Target, integration host factor: MADKSLNKTELVAKIAASTGQSQATVDGVLGGFFDALAESVGNDVKVSIPGWLAVERTHRAARTGRNPQTGATIEIAAGYSVKVSAGSKLKAAAK

Starting minibinder, 88 residues: SKEEREKHERIFDKYEDKIIVELGKAGVPNKEMGELLGLFQDFILSDFSEEGKKEFLSLAQEIIKKYGLDESLYNFFASIVEKAKADQ

Computed backbone of the complex, before any changes:
């Protein structure tokens, strides 16, 4: 049931129509939103919009595994991931 | 949270050796095994995100192509992703 999608352009048009703003204005604001998310995540700052979503960077420490066939050590480097979580209003909308 | 970290570590530990065994059978170098395992951990730490899944499976497919491996290995890795997501 998830065959339908909205791409960025379609989302911009939808927001513009519902808010009465131009698509150019909506696109500009949305770009600023993505830039702020990226900067915040890169600086370990969680972005939390209660009810809707949170975005944060998560850290994994370096670790090792062992190849049981050869006995050789496998290095798994430390790294970062991004976690996006749904808030309660968004979860409710999905029911 | 501590509870979330323990769950993520438990899930990674459950599937780590399965991934290593299949890559080892295929002769994949340890460096690339580590890279794929890193992406699997990233998938888990992103709370099983679709982007994390995509990155993991993309590298898995790249490895399969590079070493001329059996295409059925892609389905194996895809099933690992789905099983790990179901374990959360």
């Amino acid at each position: 049931m998830a065959d339908k999608s909205l791409n960025k352009t379609e989302l911009v048009a939808k927001i513009a129509a519902s808010t009465g703003q131009s698509q150019a204005t909506v696109d500009g604001v949305l770009g600023g939103f993505f830039d702020a998310l990226a900067e915040s995540v890169g600086n370990d700052v969680k972005v939390s919009i209660p009810g809707w979503l949170a975005v944060e960077r998560t850290h994994r420490a370096a670790r090792t595994g062992r190849n049981p066939q050869t006995g050789a050590t496998i290095e798994i480097a430390a790294g970062y991931s991004v976690k996006v979580s749904a808030g309660s209003k968004l979860k409710a909308a999905a029911k | 949270s501590k509870e979330e970290r323990e769950k993520h570590e438990r899930i990674f530990d459950k599937y780590e050796d399965k991934i290593i065994v299949e890559l080892g059978k295929a002769g994949v170098p340890n460096k690339e095994m580590g890279e794929l395992l890193g992406l699997f951990q990233d998938f888990i730490l992103s709370d099983f995100s679709e982007e994390g899944k995509k990155e993991f499976l993309s590298l898995a497919q790249e490895i399969i192509k590079k070493y001329g491996l059996d295409e059925s290995l892609y389905n194996f890795f895809a099933s690992i992703v789905e099983k790990a997501k179901a374990d959360q």

The site spans target Thr58 to Lys83 and consists mostly of strands, with Pro68 and Gln69 in a loop. It offers positive charges at Arg60, Arg63 and Lys83 and hydrophobic surface at Ile74 and Ile76. All structures and binding effects here are computed, and none has been checked by experiment.

Each variant mutates the baseline, the best binder so far. The starting binder has no reliably modelled placement on the target, so its residues have no assignable contacts.

## Variant 1

What follows from M33Q and G34M in binder helix 2, with D47N in a loop?

Result: The trio is expected to reduce affinity. No dependable binding mode emerges to explain why.

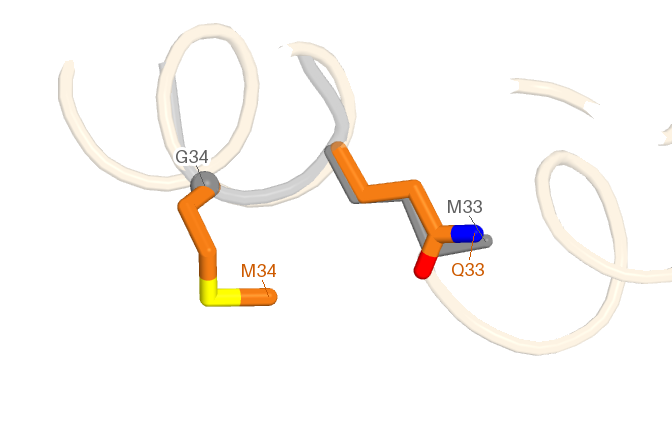
G34M and M33Q, with the old binder overlaid on the new pose, old side chains gray and new ones orange; target residues, elsewhere blue, are too distant to draw. Dashes in these pictures mark polar contacts in a single prediction; the text counts only contacts that most of the models share.

## Variant 2

E4N removes a charge from helix 1, while L37S and S46E make helix 2 more polar. How does the binder fare?

Result: Reduced affinity is expected, and the binder remains unplaced. Losing leucine's hydrophobic surface may contribute, but that mutation is not isolated.

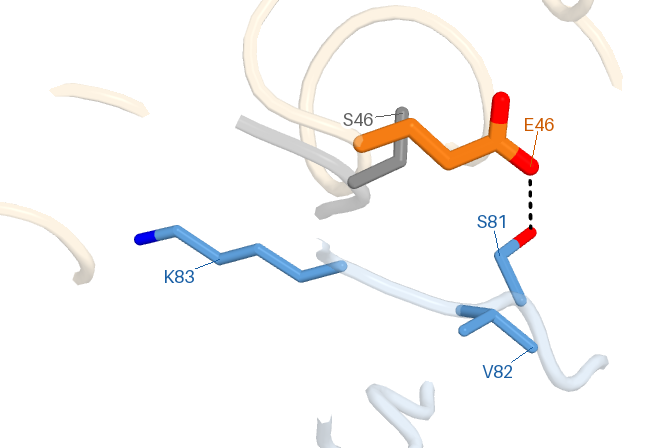
S46E beside target Ser81, Val82 and Lys83.

## Variant 3

What if E4Q and D42T neutralize two acids and S46Y adds an aromatic ring to helix 2?

Result: This is expected to reduce affinity. The placement stays uncertain, though less negative charge could suit this basic site poorly.

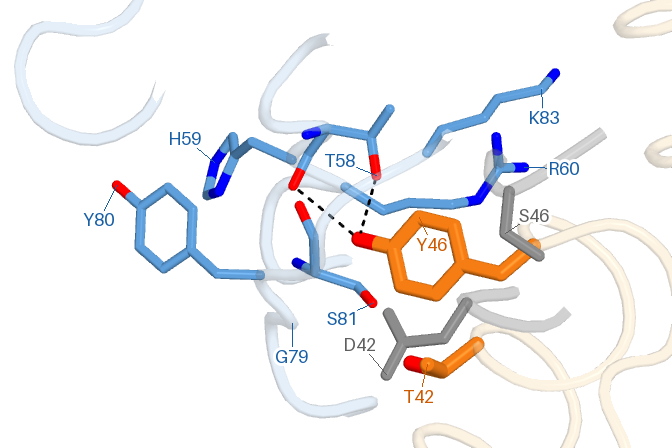
S46Y and D42T near target residues including Thr58, Arg60, Ser81 and Lys83.

## Variant 4

D47W trades a loop aspartate for bulky tryptophan. What is the effect?

Result: The swap is expected to reduce affinity. With no trustworthy complex, lost charge and added bulk are both possible causes.

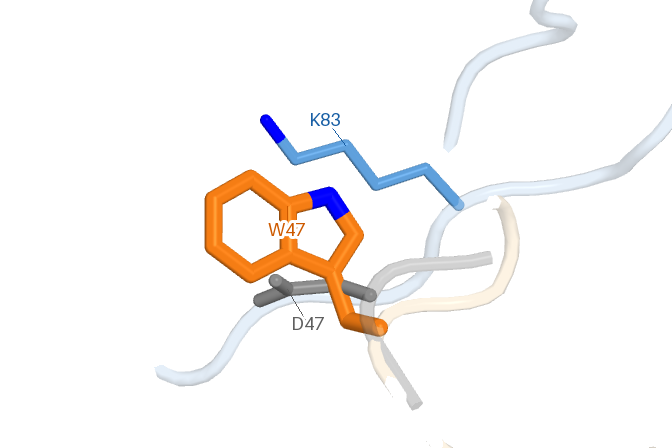
D47W with target Lys83.

## Variant 5

Does it matter if L59F makes a hydrophobic residue in helix 3 aromatic?

Result: Expected affinity is essentially unchanged. The binder still lacks a clear position, and the baseline stays.

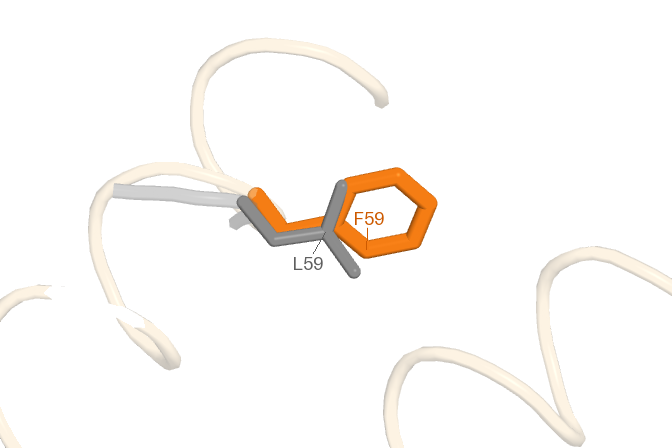
L59F, with no target residue near enough to draw.

## Variant 6

How does reshaping helix 2 with M33Q, G38I, D42E and L45A play out?

Result: Together they are expected to reduce affinity. No reliable contacts show which mutation is responsible.

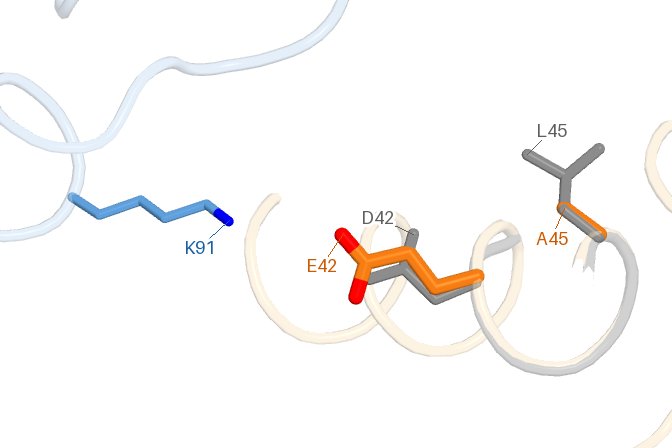
L45A and D42E with target Lys91, the old binder overlaid on the new pose.

## Variant 7

G34M and L37I alter the nonpolar surface of helix 2, and Y74F removes a hydroxyl from binder helix 4. What happens?

Result: A reduction in affinity is expected, with no settled interface to account for it.

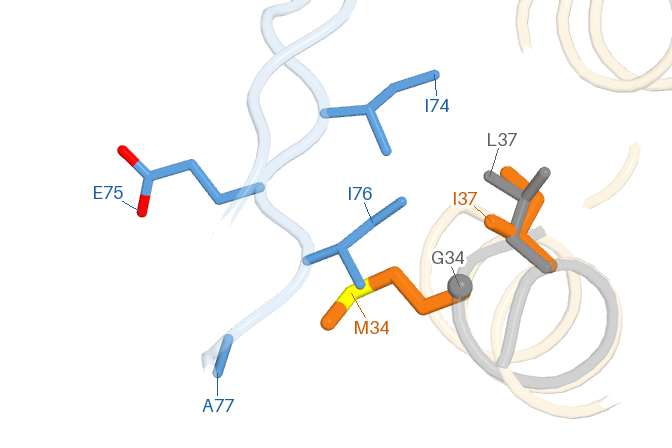
G34M and L37I near target Ile74 to Ala77, the old binder overlaid on the new pose.

## Variant 8

What comes of F12I and K25Y in helix 1, plus S46K in helix 2?

Result: The set is expected to reduce affinity. The new lysine might be repelled by the basic site, but the geometry is unresolved.

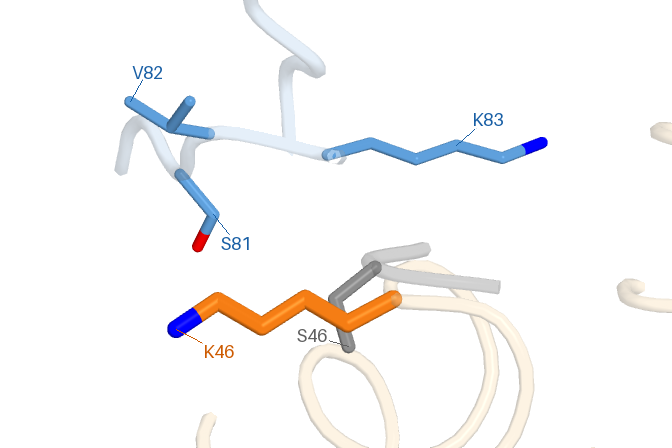
S46K beside target Ser81, Val82 and Lys83.

## Variant 9

D13E and K25R preserve the charges of helix 1, while L37E and L45M replace two leucines in helix 2. What is the net effect?

Result: These are expected to reduce affinity. Without a credible placement, the cause stays open.

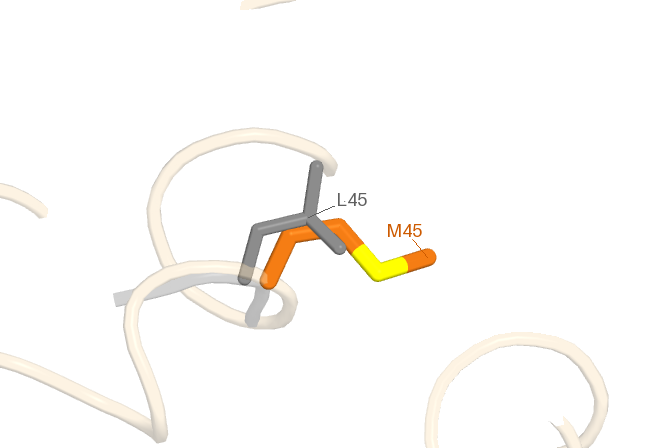
L45M, the old binder overlaid on the new pose, with no target residue in range.

## Variant 10

Suppose E4D and E9D shorten two acids in helix 1, and G38K and S46Q lengthen side chains in helix 2. Does affinity shift?

Result: It is expected to stay about level. No defined complex appears, and the mutations are not kept.

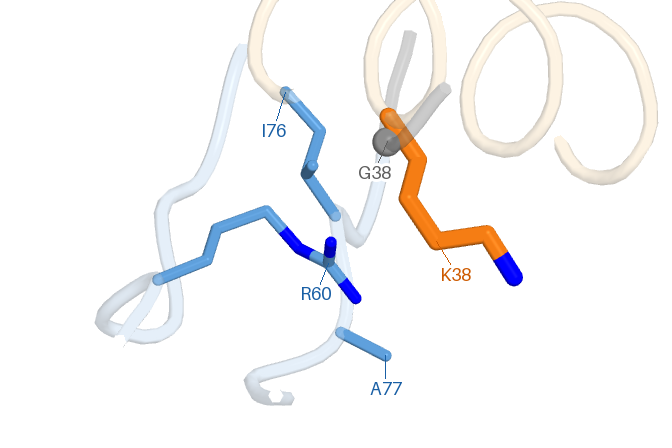
G38K with target Arg60, Ile76 and Ala77.

## Variant 11

How does the binder respond to F12Y in helix 1, with D42R, L45R and S46Q in helix 2?

Result: Expected affinity is reduced. Extra arginines plausibly oppose the site's positive charge, although no firm contacts support this.

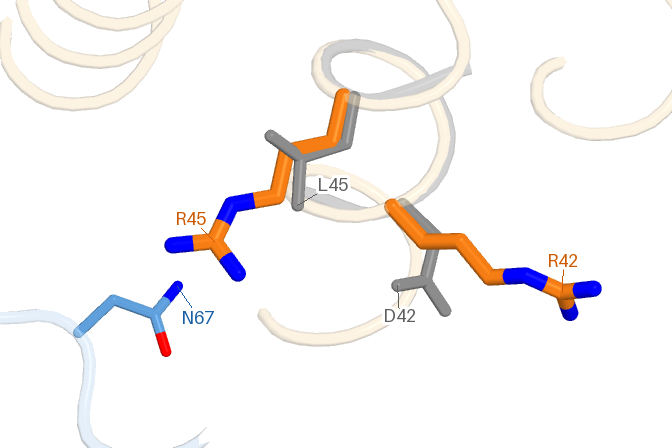
L45R and D42R with target Asn67, the old binder overlaid on the new pose.

## Variant 12

G38Q, Q41D and L45E place an amide and two acids along helix 2. What do they do?

Result: They are expected to reduce affinity, and the binder is still unplaced. Adding negative charge is apparently not enough.

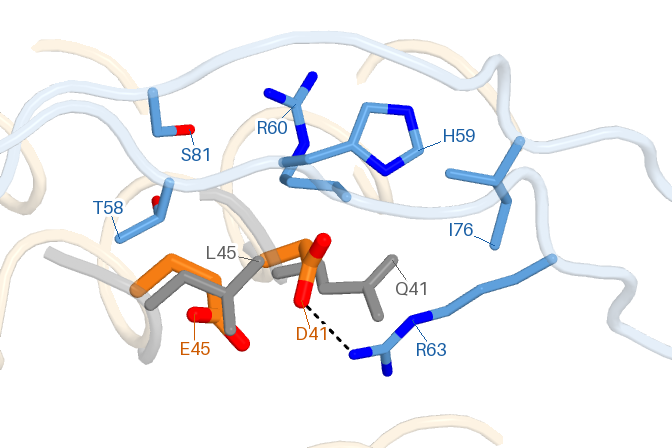
L45E and Q41D near target residues including Arg60, Arg63 and Ile76.

## Variant 13

S46T keeps a hydroxyl in helix 2 and adds a methyl group. What does that change?

Result: It is expected to enhance affinity greatly, and this variant becomes the baseline. The binder now takes a well-defined position, with Thr46 grazing target Thr58, Ser81, Val82 and Lys83.

Such light contact does not explain so large a gain. Threonine may fit against the strands where glutamate, tyrosine, lysine and glutamine do not, but those appear only alongside other mutations.

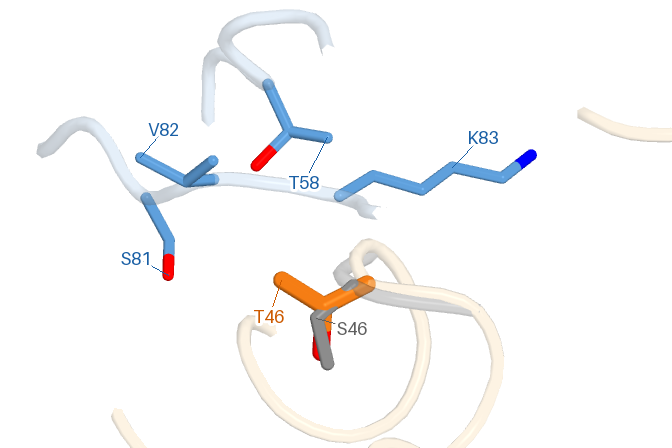
S46T with target Thr58, Ser81, Val82 and Lys83.

## Variant 14

In helix 1, Glu16 brushes target Arg63 to Gly65 and Ile76, and Ile20 rests against target Asn67 and Ile74. In helix 2, Leu37 meets target Ile76, while Asp42 forms a salt bridge with target Arg60 and contacts Ser81. What do E16I, I20V, L37S and D42L do?

Result: They are expected to reduce affinity sharply, and the defined placement is lost. Removing a salt bridge while trimming two hydrophobic contacts is a likely cause, though the shares cannot be separated.

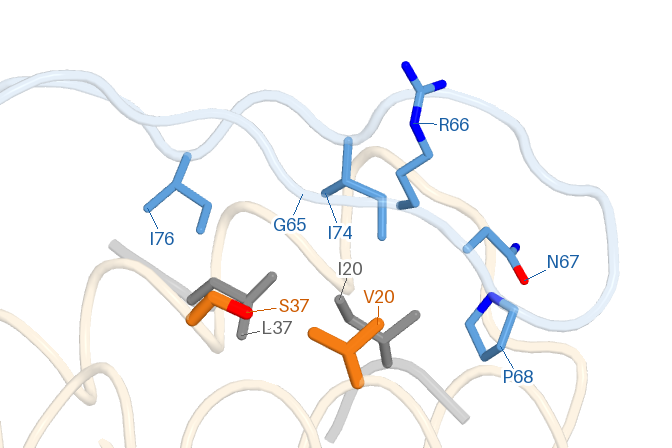
I20V and L37S with target Gly65 to Pro68, Ile74 and Ile76.

## Variant 15

What about I20Y alone, replacing the isoleucine that lies against target Asn67 and Ile74?

Result: A large reduction in affinity is expected, and the binder no longer docks convincingly. Tyrosine's long, polar-tipped ring probably fits poorly where compact isoleucine sits.

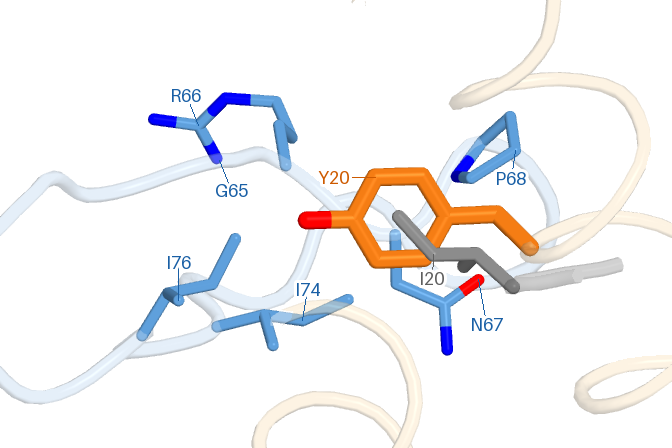
I20Y with target Gly65 to Pro68, Ile74 and Ile76.

## Variant 16

Asp17 in helix 1 has no lasting target contact. In helix 2, Asn30 and Met33 lean on target Ile74, and the Gly38 backbone hydrogen-bonds to target Arg60. How do D17S, N30T, M33Q and G38A fare?

Result: They are expected to enhance affinity, and all four join the baseline. Ser17 meets target Pro68, Thr30 and Gln33 stay against target Ile74, and Ala38 keeps the hydrogen bond while adding packing against target Arg60. Binder Phe12, Ile20 and Val21 also gain contacts with target Ile76, Gly65 and Pro68, respectively.

Helix 1 seems to sit closer, and alanine may steady helix 2, but no single mutation can take the credit.

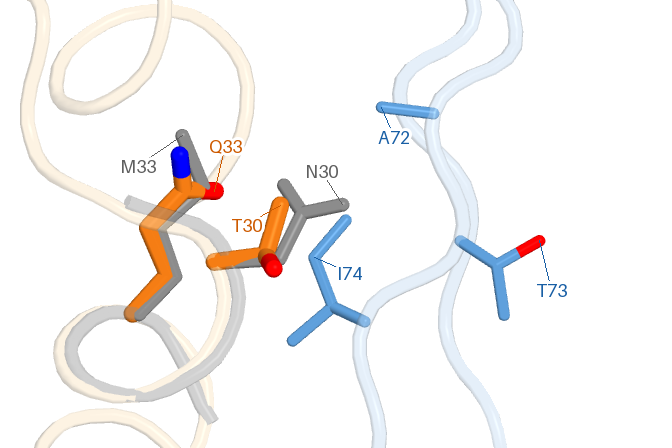
N30T and M33Q with target Ala72, Thr73 and Ile74.

## Variant 17

Along helix 2, Thr30 contacts target Ile74, Leu37 target Ile76, and Ala38 target Arg60. What is the effect of T30Y, L37M and A38I?

Result: The combination is expected to reduce affinity greatly, leaving no reliable binding mode. Larger side chains at 30 and 38 may push the helix away and break its backbone hydrogen bond.

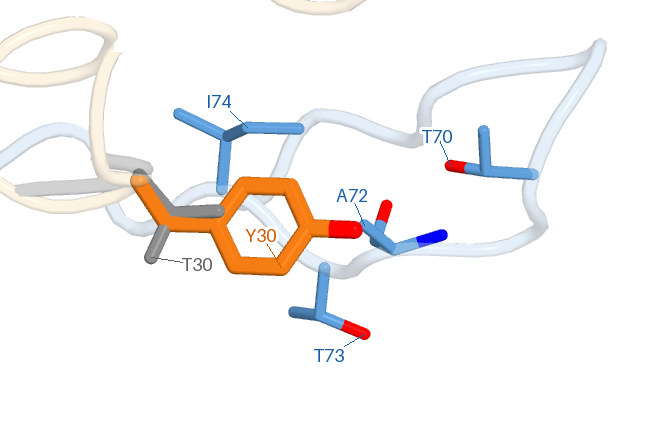
T30Y near target Thr70 and Ala72 to Ile74, the variant overlaid on the earlier pose.

## Variant 18

Binder Lys25 skims target Gln69, Ala38 and Asp42 hold target Arg60, and Asp47 in the loop lies against target Lys83. What follows from K25E, A38L, D42A and D47I?

Result: Strongly reduced affinity is expected, and the placement becomes uncertain. The likely reasons are the loss of two acids facing basic residues and crowding at position 38.

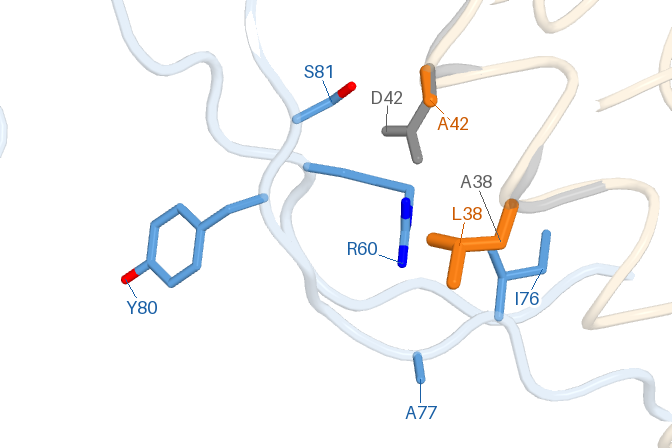
A38L and D42A near target residues including Arg60, Ile76 and Ser81, the variant overlaid on the earlier pose.

## Variant 19

Gln41 in helix 2 sits against target Arg60, whereas binder Glu6 in helix 1 and Asp70 in a loop make no persistent target contact. What do E6A, Q41M and D70S bring?

Result: They are expected to enhance affinity and are kept. Met41 reaches both target Arg60 and Arg63, while Ala6 and Ser70 remain off the interface. Flexible methionine may pack along the arginines' hydrocarbon stems, although indirect effects of the other two mutations cannot be excluded.

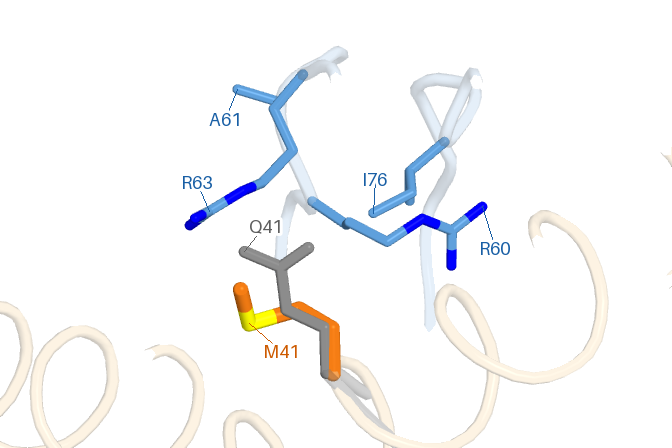
Q41M with target Arg60, Ala61, Arg63 and Ile76.

## What the target wants

The best design overall is variant 19: SKEERAKHERIFDKYESKIIVELGKAGVPTKEQGELLALFMDFILTDFSEEGKKEFLSLAQEIIKKYGLSESLYNFFASIVEKAKADQ

It carries E6A, D17S, N30T, M33Q, G38A, Q41M, S46T and D70S, which together are expected to enhance affinity greatly over the start.

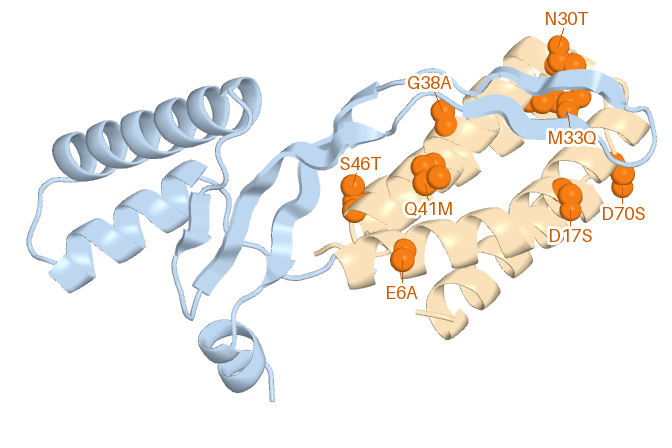
The final complex, with the target pale blue, the binder pale orange and side chains that differ from the start as orange spheres.

The predictions favor acids placed opposite the target's basic residues. Binder Asp42 pairs with target Arg60, Asp13 and Glu16 with target Arg63, and Glu4 with target Lys83, which binder Asp47 also contacts.

They also favor closely fitting nonpolar groups: Ile20 against target Gly65 to Asn67 and Ile74, Phe12 and Leu37 against target Ile76, Val21 against target Pro68 and Gln69, and Met41 and Leu45 along target Arg60. Polar Ser17 is accommodated beside target Pro68, as are Thr30 and Gln33 beside target Ile74. Threonine at binder position 46 is the only gain traced to a single mutation, and a small residue at 38 appears to suit the backbone hydrogen bond to target Arg60.

The predictions argue against tyrosine at binder position 20 and, in the starting design, tryptophan at 47. On the less certain evidence of combined mutations, they also disfavor bulk at 30 or 38, replacing Leu37, and giving up Asp42.